Student: The target is the isochorismatase-like domain-containing protein from Opisthorchis.

Target sequence: MLPRAGKLVLSRTALLVCDLQEKFRTNIAHFQAVTEVSGRLLKAARILGMRTVVTEMYPKGLGHTVPELGDLSGIPVIPKTSFTMCTEEVNSTLEFGKQVDAVLLCGIEAHVCVQATALDLVERGVHVHCIVDACSSRNMVDRFHMDPF

Starting minibinder: NIRDKLLAKYGDPFDKFAKFMAKNSGDEDEAFRLLMKAFRDFMRFAKKNGLSHEEAFDVFWDLMKELADENGFSEDQFDNIFLRMMRFFARHQ

Predicted starting complex, target first:
């Protein structure tokens, strides 16, 4: 829970979708549910004009983003080999601290890539909301003395 | 030829891991701990010799896939082992 949850400013908020890829369908618990929630968030972000980035962990070997996530037209899909989504390409695309102060974070796995991303964003002073059940962000936000929005 | 140097230096540890997982016996956590050490050393050596992180990861992936094939792993088994590796590495960073 965010004890001082501020108002999110849509123009300074981004949606980050982490690694919802073909090879993870059958070996990650709740993959279908996470994908459905993330797809709904992606549709909402598109309607609201929210910046969105999707990442793929080594798509050469693990496949591409699953089609059931939805329409990705106009959305950067950025490959990575690190756990964190906070690669140089993602950082330059979203300009954390300059253009983006808050992030809605979804995808897989909560204790692997999502956690690494959340920690990196908090260190940069970005307000993080892990939206799907696979995200556990509430204590980290509370403990890092971030400015309320 | 950095790929050949990497194979000469790290082929044995990765092959031992593949054979251990194929037998499906013994201490799995110990096997992943040794894989983690070998992977970290592999990546450091590759970077020291001029490979980007992605280039080194390509070599690592190709080598592990080859060893998996040699030991009779299906694609699903390989993908499962890779996911377990990621979970282990995240827990023991």
């Amino acid at each position: 829970m965010l004890p001082r949850a501020g108002k999110l400013v849509l123009s300074r908020t981004a949606l980050l979708v982490c690694d919802l890829q073909e090879k993870f369908r059958t070996n990650i618990a709740h993959f279908q549910a996470v994908t459905e929630v993330s797809g709904r968030l992606l549709k909402a972000a598109r309607i609201l004009g929210m910046r969105t980035v999707v990442t793929e962990m080594y798509p050469k070997g693990l496949g591409h983003t699953v089609p059931e996530l939805g329409d990705l037209s106009g959305i950067p899909v950025i490959p990575k080999t690190s756990f964190t989504m906070c690669t140089e390409e993602v950082n330059s695309t979203l300009e954390f601290g300059k253009q983006v102060d808050a992030v809605l974070l979804c995808g897989i796995e909560a204790h692997v890539c999502v956690q690494a991303t959340a920690l990196d964003l908090v260190e940069r002073g970005v307000h993080v909301h892990c939206i799907v059940d696979a995200c556990s962000s509430r204590n980290m936000v509370d403990r890092f003395h971030m400015d309320p929005f | 030829n950095i790929r050949d140097k990497l194979l000469a230096k790290y082929g044995d540890p990765f092959d031992k891991f593949a054979k251990f997982m194929a037998k499906n016996s013994g201490d799995e956590d110990e096997a992943f701990r040794l894989l983690m050490k070998a992977f970290r050393d592999f990546m450091r050596f590759a970077k020291k010799n001029g490979l980007s992180h992605e280039e080194a990861f390509d070599v690592f992936w190709d080598l592990m896939k080859e060893l998996a094939d040699e030991n009779g792993f299906s694609e699903d088994q390989f993908d499962n082992i890779f996911l377990r590796m990621m979970r282990f590495f995240a827990r023991h960073q």

Tutor: Every structure and binding outcome here is a prediction, and nothing has been measured.

Student: What does F57M do in the binder's third helix?

Tutor: It underperforms the starting design in silico. The phenylalanine rests against the target's M57, Y58 and T81, while methionine reaches only Y58 and T81. A broad ring probably fills this spot better than a flexible chain. The starting design remains our template, the best design so far.

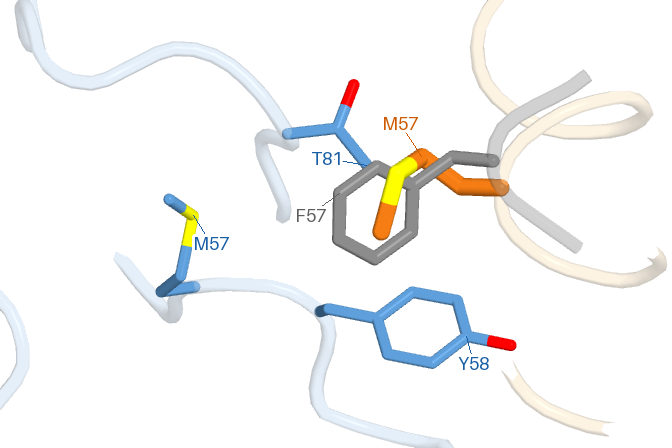
F57M beside target M57, Y58 and T81, with the old side chain gray, the new one orange and target residues blue. Each close-up shows one of several predicted models, with close polar atoms joined by dashes; some don't hold up in repeat predictions, and the text doesn't count them.

Student: And L83N, in the fourth helix?

Tutor: This mutant scores below the template. Leucine meets target F24, N27 and I28, and asparagine keeps the first two. Binder R87 picks up I28, but binder W61 loses target L62. A polar amide may be a poor neighbor for F24's greasy ring.

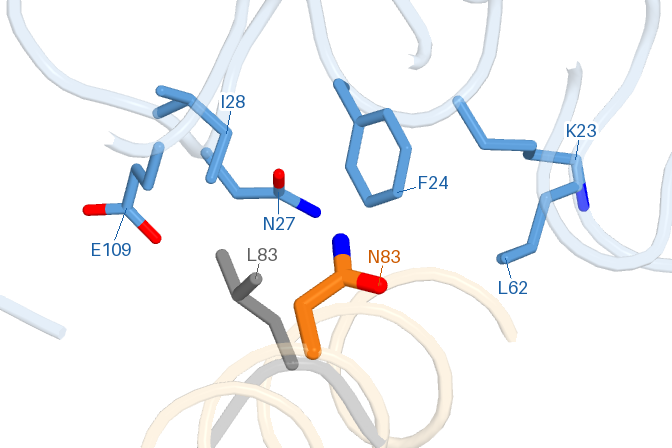
L83N with target K23, F24, N27 and I28.

Student: What about H53L, in the third helix?

Tutor: It is predicted to be severely damaging. Histidine lies against target T81 and hydrogen-bonds to it. Leucine's side chain cannot form that bond, which may be why the mutant has no reliable docked position.

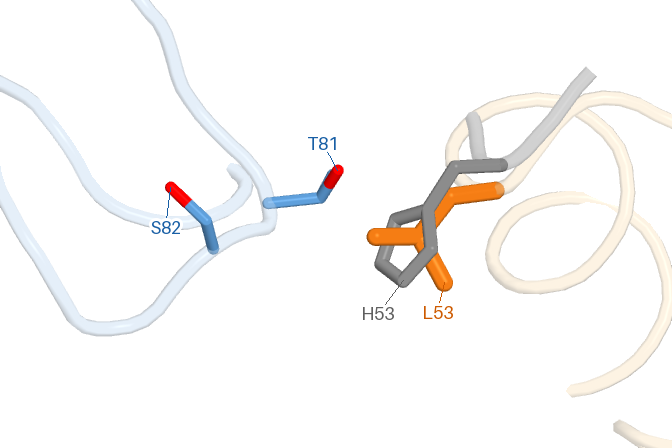
H53L near target T81 and S82.

Student: Suppose W61L in the third helix comes with N80R in the fourth.

Tutor: The pair scores far below the template. The tryptophan covers target Y58, G61 and L62, whereas the asparagine only grazes target N27. Losing the large ring is a plausible cause, but the mutant's placement is uncertain and the two effects cannot be separated.

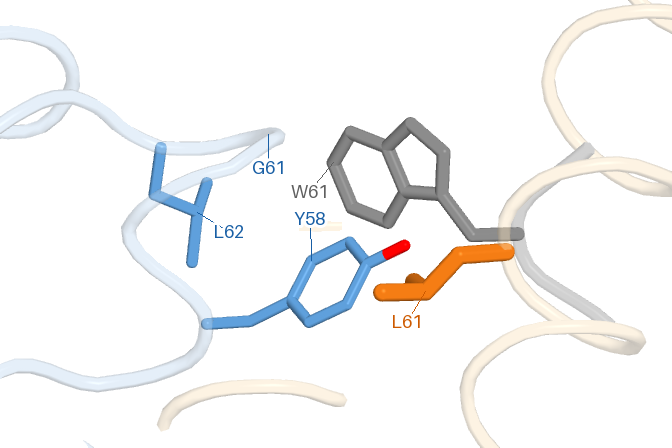
W61L laid onto the earlier design's pose, with target Y58, G61 and L62.

Student: How does F57V fare?

Tutor: It underperforms badly in silico, with no trustworthy binding arrangement. Short, branched valine probably cannot span target M57, Y58 and T81 as phenylalanine does, and it suits helices less well. Methionine's longer reach may explain its milder penalty.

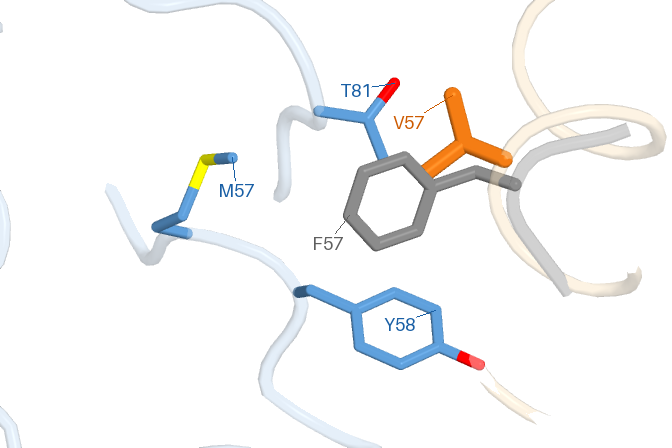
F57V overlaid on the earlier design's pose, with target M57, Y58 and T81.

Student: What happens with R40K in the second helix plus A90M in the fourth?

Tutor: Together they are predicted to be advantageous, and both enter the template. Neither residue at binder position 40 makes a lasting target contact. At 90, alanine touches only target V112, while methionine also reaches F83, Q115 and A116. That added nonpolar packing is the likelier source of the gain, though neither substitution appears alone.

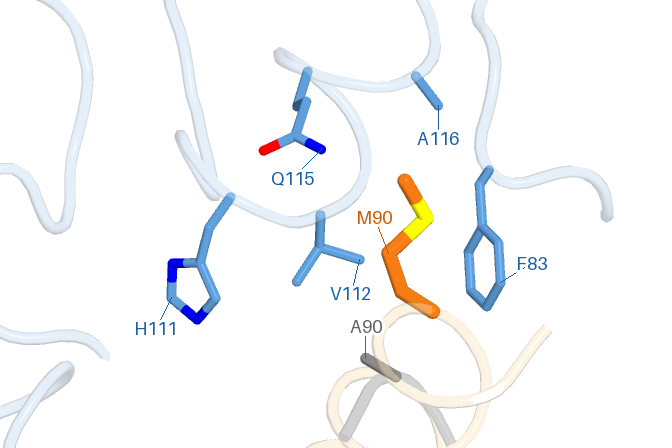
A90M among target F83, V112, Q115 and A116.

Student: What does W61Y do to this template?

Tutor: It is expected to hurt. Tyrosine keeps target Y58 and G61 but trades L62 for K60, and the binder shifts. New contacts include a hydrogen bond from binder H53 to target T81's backbone and a salt bridge from binder D62 to target K60. However, binder L83, M86 and M90 lose target I28, F83 and A116, respectively, which may outweigh those gains.

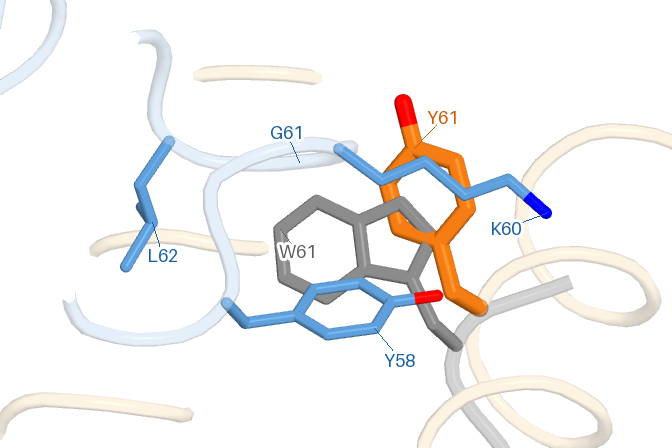
W61Y with target Y58, K60, G61 and L62.

Student: And F57M combined with E75K, in the fourth helix?

Tutor: This mutant falls far below the template in silico and cannot be placed with confidence. Binder F57 packs against target Y58 and T81. Binder E75 forms a salt bridge with target K23 in the starting design, though it only brushes it now. A lysine there could repel K23, but both substitutions may contribute.

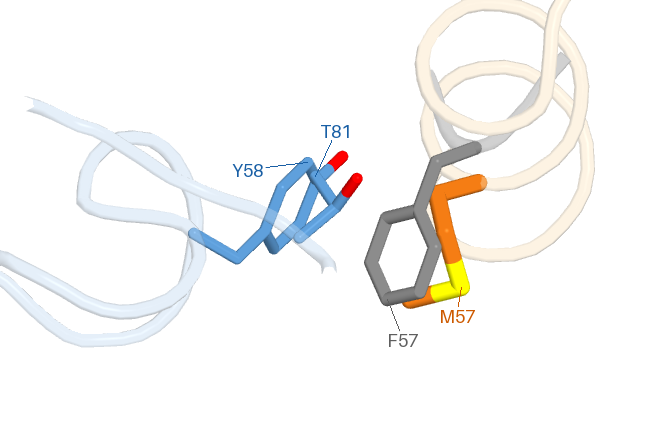
F57M near target Y58 and T81.

Student: What about F57M alone on this template?

Tutor: It underperforms in silico, although less than the pair, suggesting that E75K adds harm. Both phenylalanine and methionine touch target Y58 and T81, so the contacts do not explain the drop.

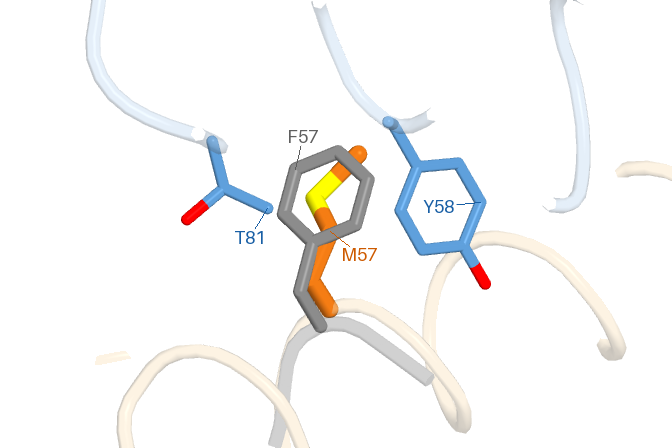
F57M alongside target Y58 and T81.

Student: How about D58F, in the third helix?

Tutor: Heavy damage is predicted, with no dependable pose. The aspartate hydrogen-bonds to target Y58 and forms a salt bridge with target K60. Phenylalanine's side chain can do neither, and its bulk may crowd this polar spot.

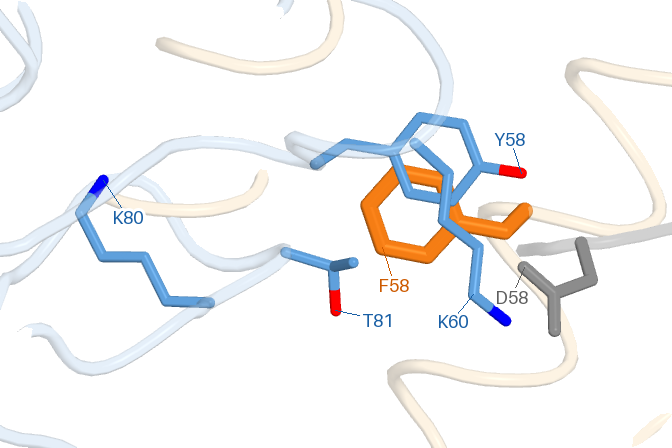
D58F laid onto the earlier design's pose, with target Y58, K60 and T81.

Student: What does L83A do?

Tutor: It outperforms the template in silico and is carried forward. Leucine touches target F24, N27 and I28, whereas alanine sits against K23 and F24 as the binder moves. Binder H53 gains a hydrogen bond to target T81's backbone, and binder W61 and F82 gain target K60 and Y58, respectively. Binder D58 loses its salt bridge, W61 loses target L62, and binder M86 loses target M57. A small, helix-friendly residue may let the binder settle better. Since alanine also gives up I28, asparagine's problem is more likely its polarity.

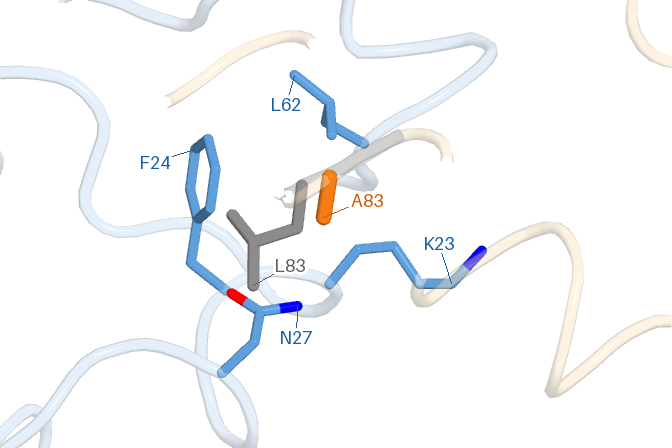
L83A with target K23, F24 and N27, the old binder laid onto the new pose.

Student: And H53R?

Tutor: It is expected to hurt greatly. Arginine keeps the packing on target T81 and the bond to its backbone, but loses histidine's other hydrogen bond to that residue. Binder F57 and D58 gain backbone hydrogen bonds with target Y58, while binder R84 and M90 lose target N27 and F24, respectively. Histidine's compact polar ring seems to fit best, though these changes hardly explain so large a drop.

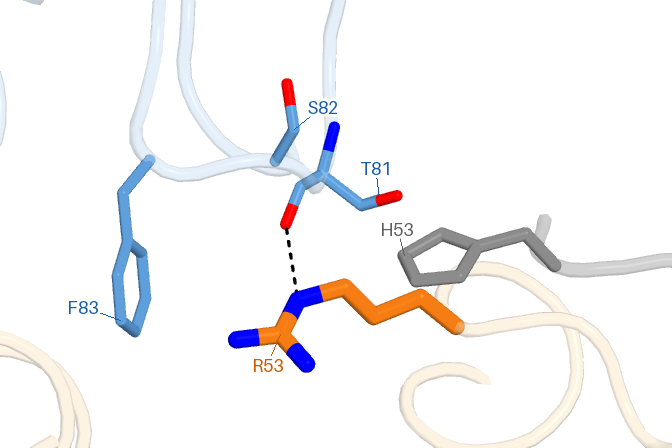
H53R near target T81, S82 and F83.

Student: What does W61Y do now that A83 is present?

Tutor: It is predicted to be tolerated, scoring about level with the template, which keeps W61. Both rings contact target Y58, K60 and G61. Binder D58 regains its salt bridge, while binder M90 loses target F24 and M57. Tryptophan no longer reaches target L62 in this template, so tyrosine perhaps has less to give up.

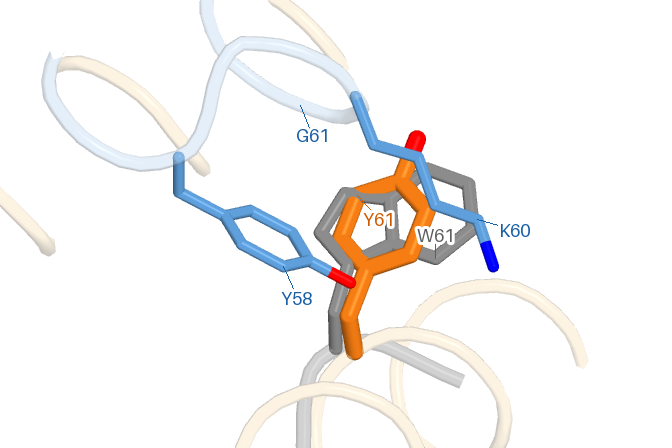
W61Y against target Y58, K60 and G61.

Student: What about R87L, in the fourth helix?

Tutor: The mutant scores above the template and replaces it. Arginine touches target I28, hydrogen-bonds to N27's backbone and forms a salt bridge with E109. Leucine gives up both polar links but packs against target F24, N27 and I28. Covering that largely nonpolar patch is probably worth more than polar links that compete with water.

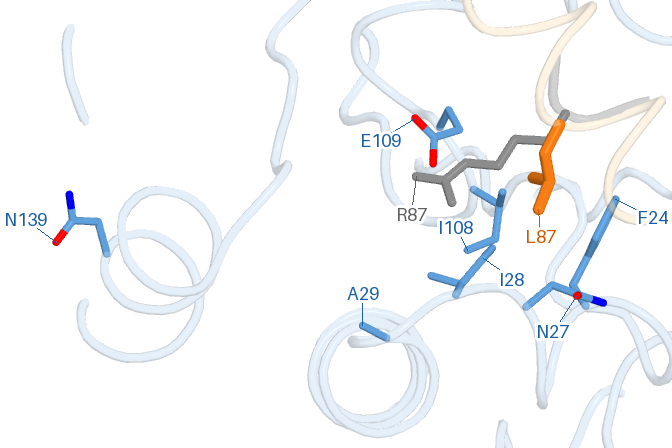
R87L with target F24, N27, I28 and E109.

Student: How does H53R fare with L87 in place?

Tutor: It underperforms in silico, less severely than before. Arginine still touches target T81 but loses the hydrogen bond to its backbone. Binder F57 and D58 again gain backbone bonds with target Y58, and D58 pairs with target K60, while binder A83 and R84 lose target F24 and N27, respectively. In both settings, arginine costs a hydrogen bond to T81, a plausible part of the penalty.

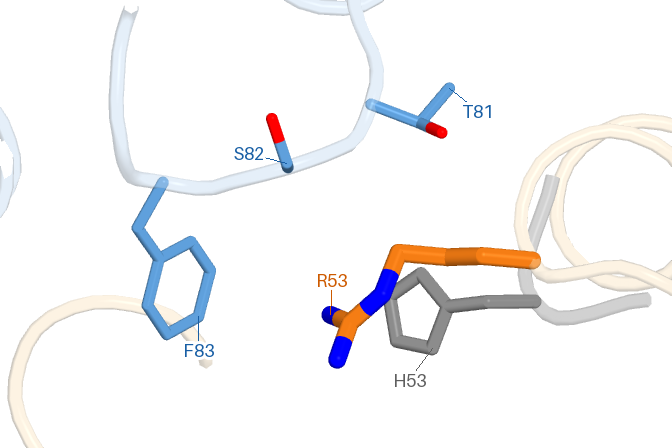
H53R with target T81, S82 and F83, the old binder laid onto the new pose.

Student: And E54H together with D58F, both in the third helix?

Tutor: They are predicted to be highly damaging, leaving no credible docked arrangement. Binder E54 only skims target T81, while binder D58 hydrogen-bonds to target Y58. D58F alone is similarly harmful on an earlier template, so it may be enough, and E54H's own effect is unknown.

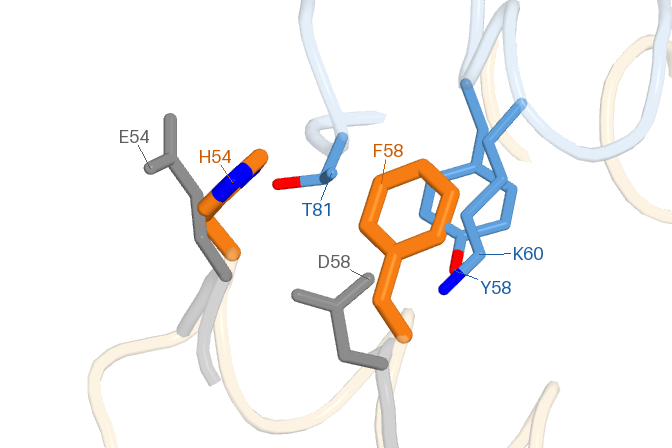
D58F and E54H laid onto the earlier design's pose, with target Y58, K60 and T81.

Student: Which design is best overall?

Tutor: The one carrying R40K, L83A, R87L and A90M. It scores far above the starting design, with a confidently predicted interface.

Final sequence: NIRDKLLAKYGDPFDKFAKFMAKNSGDEDEAFRLLMKAFKDFMRFAKKNGLSHEEAFDVFWDLMKELADENGFSEDQFDNIFARMMLFFMRHQ

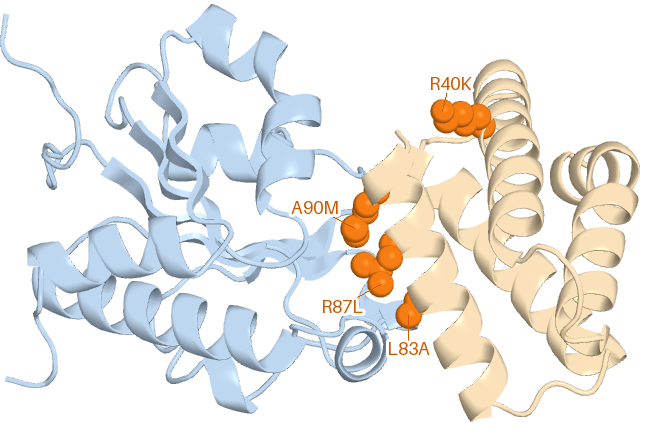
The final complex, with the target pale blue, the binder pale orange and side chains that differ from the start as orange spheres.

Student: So what does this target want from a binder?

Tutor: On the binder's third helix, the predictions favor histidine at 53 to hydrogen-bond with target T81, phenylalanine at 57 against target M57, Y58 and T81, and aspartate at 58 to bond with target Y58. Position 61 suits an aromatic ring over target Y58, K60 and G61, with tryptophan the safer choice.

On the fourth helix, they favor small alanine at 83 and nonpolar leucine at 87 around target F24, and probably methionine at 90, which ends up against target M57 and F83. Binder F82, M86 and F89 add packing, while D62, D79 and R91 pair with target K60, K23 and E109, respectively, though none of these six is varied.

The predictions argue against leucine or arginine at binder position 53, methionine or valine at 57, phenylalanine at 58, asparagine at 83 and, less certainly, leucine at 61 or lysine at 75.